Target, a DUF1659 domain-containing protein from Bacillus: MATAIMSSSRLMINYEIGMDGEGNPLYKLKSYPNVKEAATADQLYQVAQALASLTNYSLSSVKRNDVSDLI

Starting antibody Fv: VH: DVQLVESGGGLVQPGGSRKLSCAASGFIFSIYKMHWVRQAPEMGLEWVAYILGGGNNKYYGDTVKGRFTISRDNPKNTLFLQMTSLRSEDTAMYYCARTLITLGGPGGEMDYWGQGTSVTVSS VL: NIMLTQSPSSLAVSAGERVTMSCKSTQSLFRKSNGKNQLAWYQQKPGQSPKLLIYWASTRDSGVPDRFTGSGSGTDFTLTINSVQPEDLAVYYCHQHKKGHTFGGGTKLEIK

A model of the two together, with the target as the first chain:
């Protein structure tokens, strides 16, 4: 039976940065590595809000991207 | 805990000007895309404008482009709509609204709305 | 320029009945980059501001009762209220944000 072992975890913050000539929003994705496995959604969301407040962009979404090895 | 409070409405003559304000509290204002949406009496909703968090990127509906200016003062948590060359069809309740921030991808929906401020354009 | 057409413009039903209303767009609202339809539904009760019900065509916002169901994709979307309650008296608007922002004309729901 295979077991999943988390090998990496990233906080992914998507910013809205403008729009194209057709009115479609444009985005910029920023990735922050070395997220602890135990970090909660609330903690990550608070960090994302703090980082976004230091930029001129709008915060659009927050994701956590986890990768696990199957052994 | 989230509050959006619009002000600055009232009666104005055609061709006149009016500046609306929206005071925000209970959230980090500067990270949110903000909107103005209006609703004429007995009518539906019409999107007016939005502005990105930094205040430099602005977009307008066709009916108001060239006459209205959206702006924000992030240190004061305030959104503005400067209206000029007002017409009778601009008579409406004006709402400010913030854009939903999702956990799974970009939103564009408006998750919190103020109670509105009324603008009447009449001679 | 994306236009939204809602139907019917109004309807009246008894409490407990199932209600279905339509929103049709002139262009697809599907966004390939996130795999979602850029359509929302709002409820506006008399004398109140609009309230978000459904985003991404079918995802209920926090606190929205499960009797509200959004469905559809591309250009055809439906809001269904499985067992209408007296407090559901409102005008319901669809809203697209695929390209700019557009609202439908609304569907007025009356009870009884």

The site spanned a target helix (Y45, Q49, A52, S53), the loop T55–Y57, the strand S58–K63, and the strands and loop between N14 and Y27. Numbering runs sequentially along each chain, without an antibody scheme. Nothing here was made or measured; all structures and binding effects were computed. The starting Fv, the first working design, could not be placed reliably on the target.

## Trial 1

Heavy-chain I31Y with light-chain R31L was predicted to bind worse. These edits enlarged a CDR-H1 side chain and removed a CDR-L1 charge. With no reliable pose before or after, contacts could not explain the result.

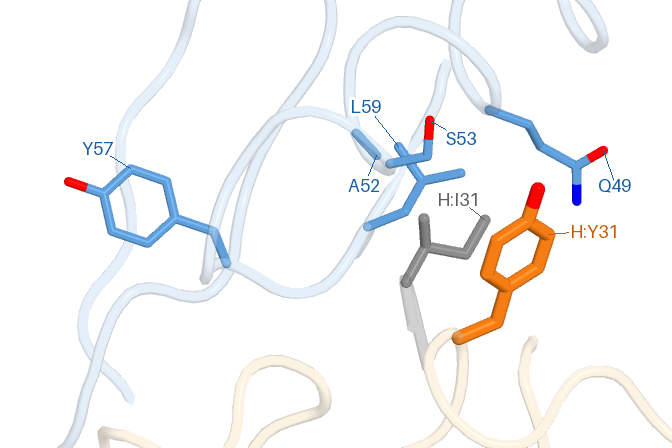
Heavy-chain I31Y near target Q49, A52, S53, Y57 and L59, with the old side chain gray, the new one orange and the target blue. Here and below, any dashes link polar atoms that lie close in one sampled model; the discussion ignores those that don't recur across predictions.

## Trial 2

Heavy-chain S30N/Y59N/G105S was favored by the calculation and became the working design. A credible pose emerged: N30 in CDR-H1 lay against target S53 and hydrogen-bonded to its backbone, N59 in CDR-H2 met target M19, and S105 in CDR-H3 grazed target S61. The longer amide at position 30 may have helped reach the helix, but no edit was isolated.

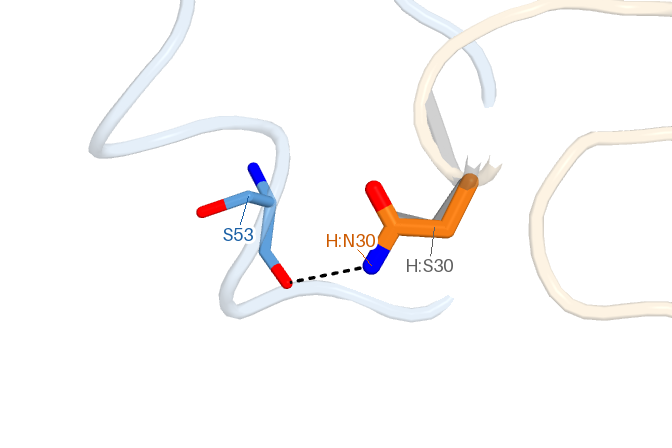
Heavy-chain S30N beside target S53.

## Trial 3

Heavy-chain L52I was expected to reduce affinity. The CDR-H2 leucine had rested on target E16 and I17, and with isoleucine the pose became uncertain. The two are equally large and similarly hydrophobic, so leucine's shape probably mattered.

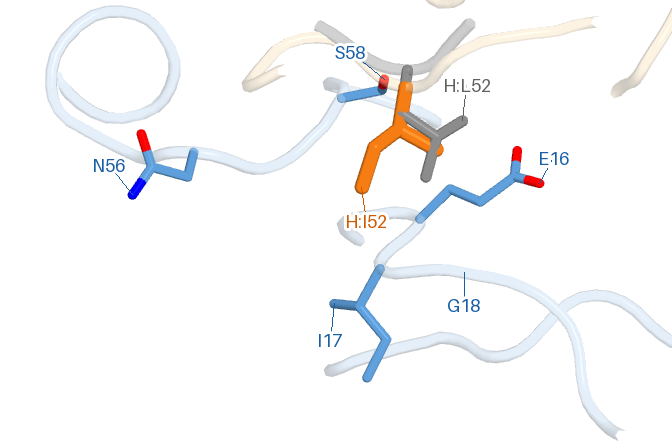
Heavy-chain L52I among target E16, I17, G18, N56 and S58.

## Trial 4

The calculation strongly disfavored heavy-chain L52N with light-chain R31K. No dependable pose remained. Asparagine put a polar group where leucine had covered target E16 and I17, while lysine lacked the flat guanidinium of the arginine that had contacted target P25. Either could have contributed.

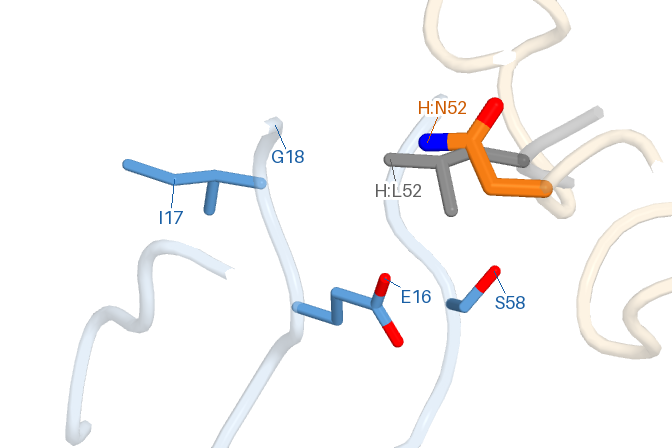
Heavy-chain L52N near target E16, I17, G18 and S58.

## Trial 5

Heavy-chain L52G/L103V was predicted to be very damaging, and the pose was again unresolved. L103 in CDR-H3 had only brushed target V62, so removing the side chain that covered target E16 and I17 seemed the likelier cause. The working design kept L52.

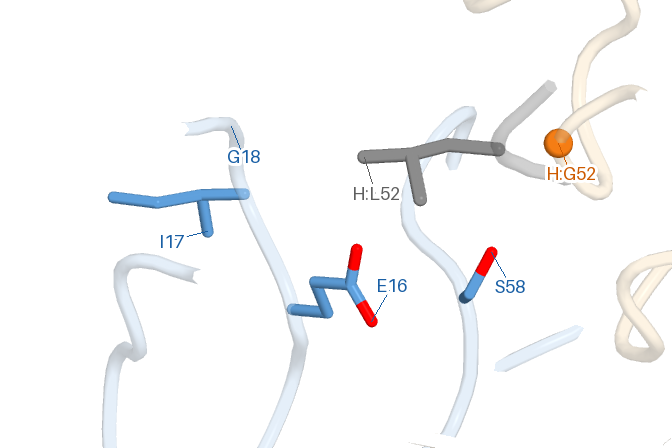
Heavy-chain L52G near target E16, I17, G18 and S58.

## Trial 6

Heavy-chain N59Y with light-chain G100V was predicted to bind better, and both were kept. The restored tyrosine covered target G18 as well as M19 and hydrogen-bonded to the M19 backbone. In CDR-L3, where glycine had only skimmed target G23, valine contacted M19 and G23 and formed a backbone hydrogen bond with G23.

Heavy-chain Y50 also gained contact with target M19 and a hydrogen bond to E16, and light-chain K99 met target N24. Surrounding the methionine with nonpolar surface plausibly helped.

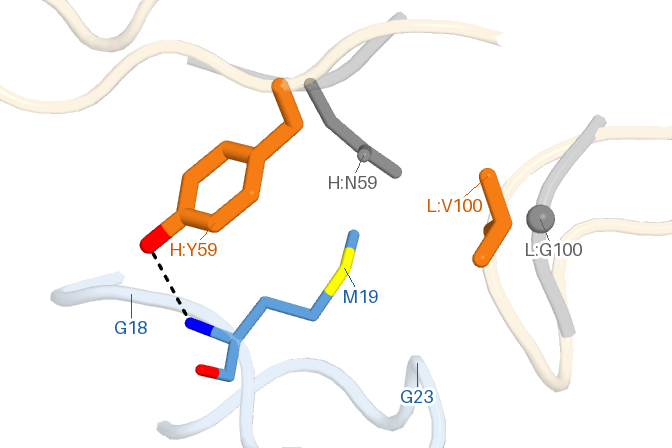
Heavy-chain N59Y and light-chain G100V around target G18, M19 and G23.

## Trial 7

Heavy-chain I28T/P106G with light-chain V100G was far less likely to bind, by the model. Heavy-chain I28 had leaned on target Q49, P106 on target Y27, and light-chain V100 on target M19 and G23. Every edit removed nonpolar surface, and glycine may also have loosened CDR-H3. No reliable pose survived.

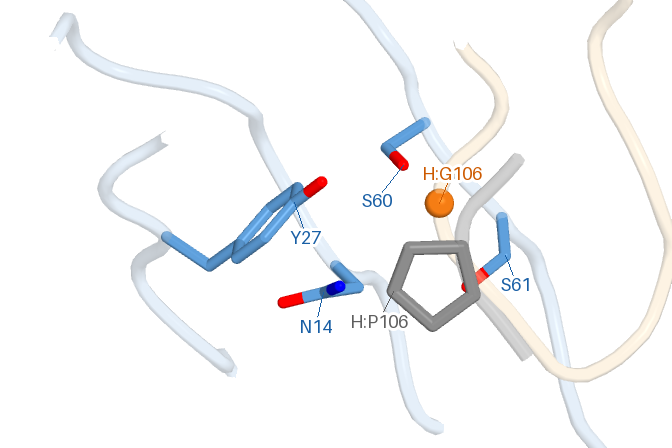
Heavy-chain P106G near target N14, Y27, S60 and S61.

## Trial 8

Heavy-chain Y32H/L100M was predicted to be advantageous and was carried forward. In CDR-H1, histidine kept tyrosine's faint contact with target S58 but not with Y45. In CDR-H3, methionine grazed target S60 as leucine had. These marginal contacts did not explain the gain.

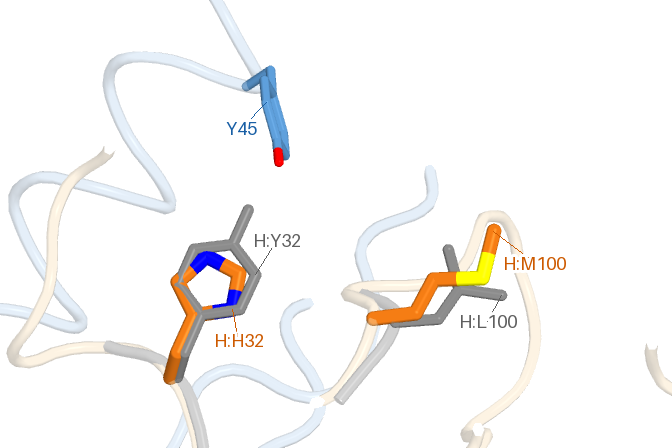
Heavy-chain Y32H/L100M with target Y45.

## Trial 9

Heavy-chain N30K/Y50I/N56R was disfavored by the calculation. K30 preserved asparagine's interactions with target S53, and R56 gave up only a glancing contact with target N56. I50, however, no longer reached target M19, while heavy-chain Y59 lost target G18 and light-chain V100 lost M19. This suggested that the Y50 ring supported the cluster around the methionine.

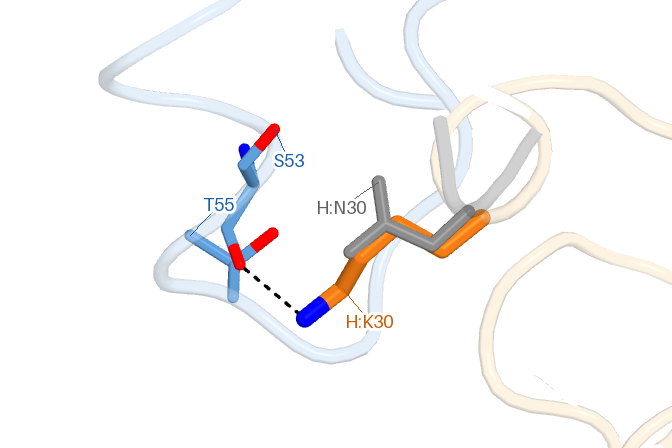
Heavy-chain N30K beside target S53 and T55.

## Trial 10

Light-chain N34V was expected to enhance affinity and joined the working design. Neither residue at this CDR-L1 position touched the target consistently. New hydrogen bonds nevertheless linked light-chain R31 to target N24 and the heavy-chain G104 backbone to target S61. The effect was presumably indirect, perhaps through loop positioning.

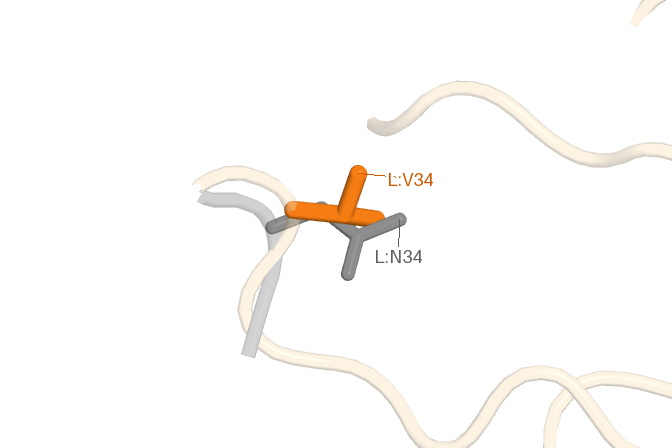
Light-chain N34V, with no target residue close enough to draw.

## Trial 11

Heavy-chain I101L/T102V was predicted to bind much worse. In CDR-H3, I101 had nestled against target Y45 and L59. T102 had paired its backbone with target S60 and V62, and its hydroxyl had bonded to the S60 backbone. Neither replacement held any lasting contact, and the hydrogen bonds gained in trial 10 disappeared. Valine lacks that hydroxyl and leucine branches differently, so either could have unseated the loop.

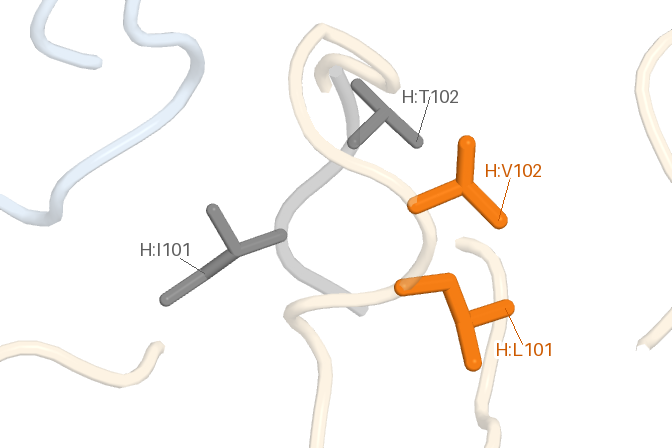
Heavy-chain I101L/T102V, with the old binder laid onto the new pose and no target residue close enough to draw.

## Trial 12

Heavy-chain G53A/Y59F was predicted to be tolerated, ranking about level, and was not adopted. A53 in CDR-H2 kept the backbone hydrogen bond to target S58 and added packing against it. F59 still touched target M19, but lost G18 and the hydroxyl's bond to the M19 backbone. A gain and a loss may have cancelled.

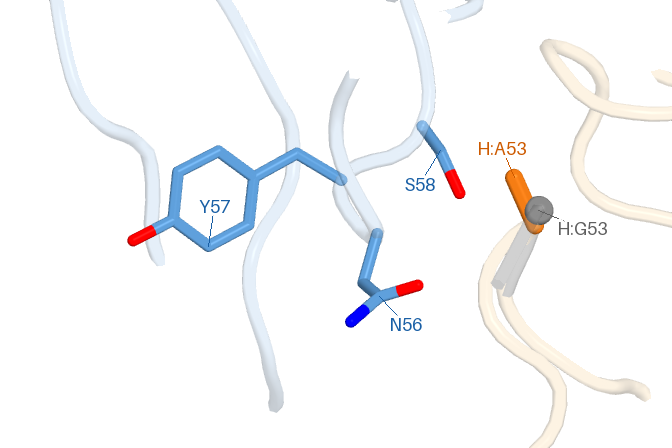
Heavy-chain G53A near target N56, Y57 and S58.

## Trial 13

Heavy-chain G104Y was less likely to bind, by the model. The CDR-H3 glycine had hydrogen-bonded through its backbone to target S61 and V62, whereas tyrosine only brushed S61, V62 and K63. Its bulk probably kept the loop from lying close to the strand.

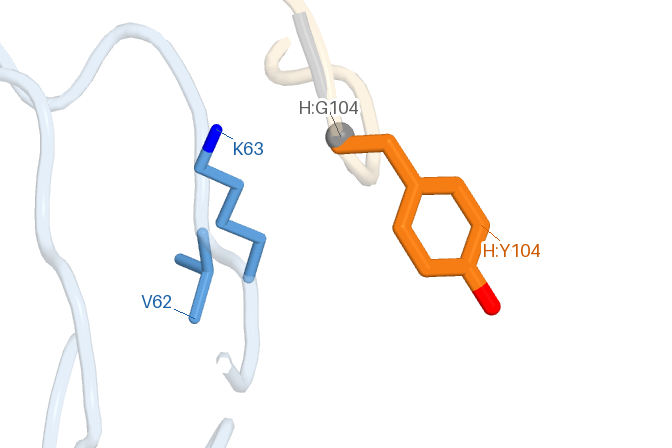
Heavy-chain G104Y beside target V62 and K63.

## Trial 14

The calculation disfavored heavy-chain G54R. Arginine rested against target N56, but glycine's backbone hydrogen bond to that residue was gone. This part of CDR-H2 may need a conformation that glycine adopts more easily.

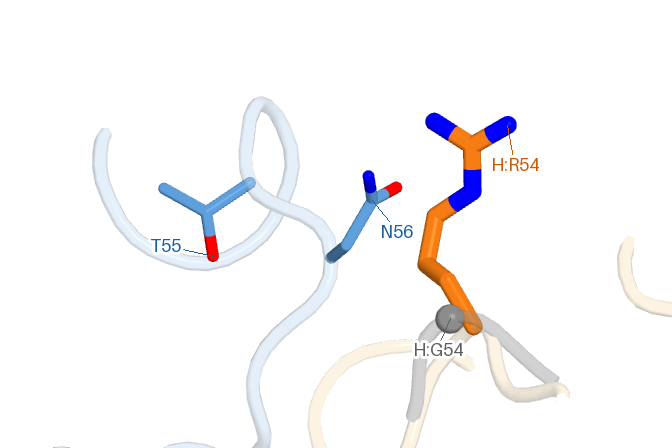
Heavy-chain G54R beside target T55 and N56.

## Trial 15

Heavy-chain G53Q was expected to reduce affinity sharply. Glycine's backbone had bonded to target S58, and with glutamine the complex could not be placed reliably. Since alanine had fitted here, the space apparently held a methyl group but not a long polar side chain.

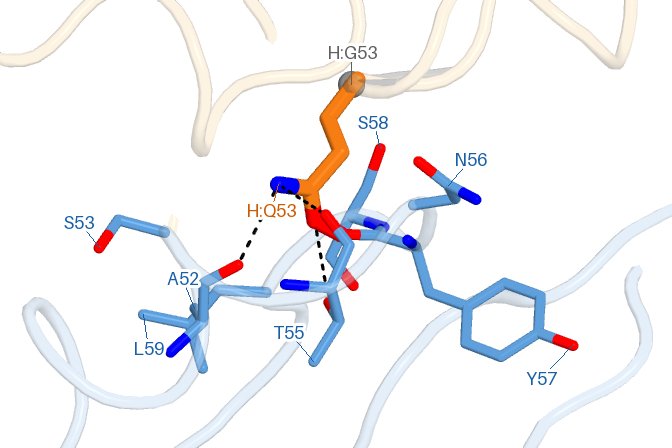
Heavy-chain G53Q among target A52, S53 and T55–L59.

## Trial 16

Heavy-chain I31V/L103M was predicted to bind better and was kept. V31 gave up target Q49 but retained A52, S53 and L59, including the backbone hydrogen bond to L59. M103 contacted target Y45, as leucine by then did. Heavy-chain P106 newly reached target N14, and the G107 backbone bonded to target S60. The edits may have let CDR-H3 settle closer, though their effects were not separated.

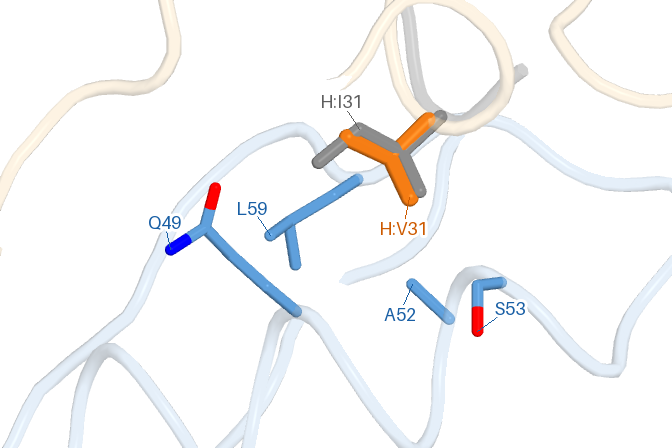
Heavy-chain I31V near target Q49, A52, S53 and L59.

## What the target wants

The best design carried heavy-chain S30N/I31V/Y32H/L100M/L103M/G105S and light-chain N34V/G100V. It had a confidently modelled interface and was predicted to bind far better than the start.

Final design: VH: DVQLVESGGGLVQPGGSRKLSCAASGFIFNVHKMHWVRQAPEMGLEWVAYILGGGNNKYYGDTVKGRFTISRDNPKNTLFLQMTSLRSEDTAMYYCARTMITMGSPGGEMDYWGQGTSVTVSS VL: NIMLTQSPSSLAVSAGERVTMSCKSTQSLFRKSVGKNQLAWYQQKPGQSPKLLIYWASTRDSGVPDRFTGSGSGTDFTLTINSVQPEDLAVYYCHQHKKVHTFGGGTKLEIK

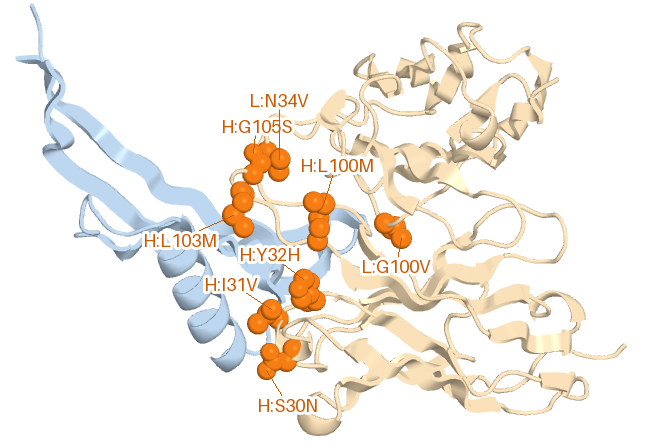
The final complex, with the target pale blue, the binder pale orange and side chains that differ from the start as orange spheres.

The predictions favored close backbone pairing along target N56–V62, through heavy-chain V31, G53, G54, T102, G104 and G107. That fit went with glycine at 54 and 104, glycine or alanine at 53, and threonine at 102. Against the target helix, they favored nonpolar heavy-chain I28, V31, I101 and M103, with polar N30 at target S53.

Across target E16–M19, the preferred set was heavy-chain L52, aromatic Y50 and Y59, and light-chain V100 at neighboring G23, with heavy-chain K33 forming a salt bridge to E16. Light-chain R31 and K99 covered the N24–P25 stretch, and heavy-chain P106 met target N14 and Y27.

The calculations argued against bulky residues at heavy-chain 53, 54 and 104, replacing L52, changing I101 and T102 together, and stripping nonpolar surface from around target M19. Many of these preferences came from combined edits and remain inferences.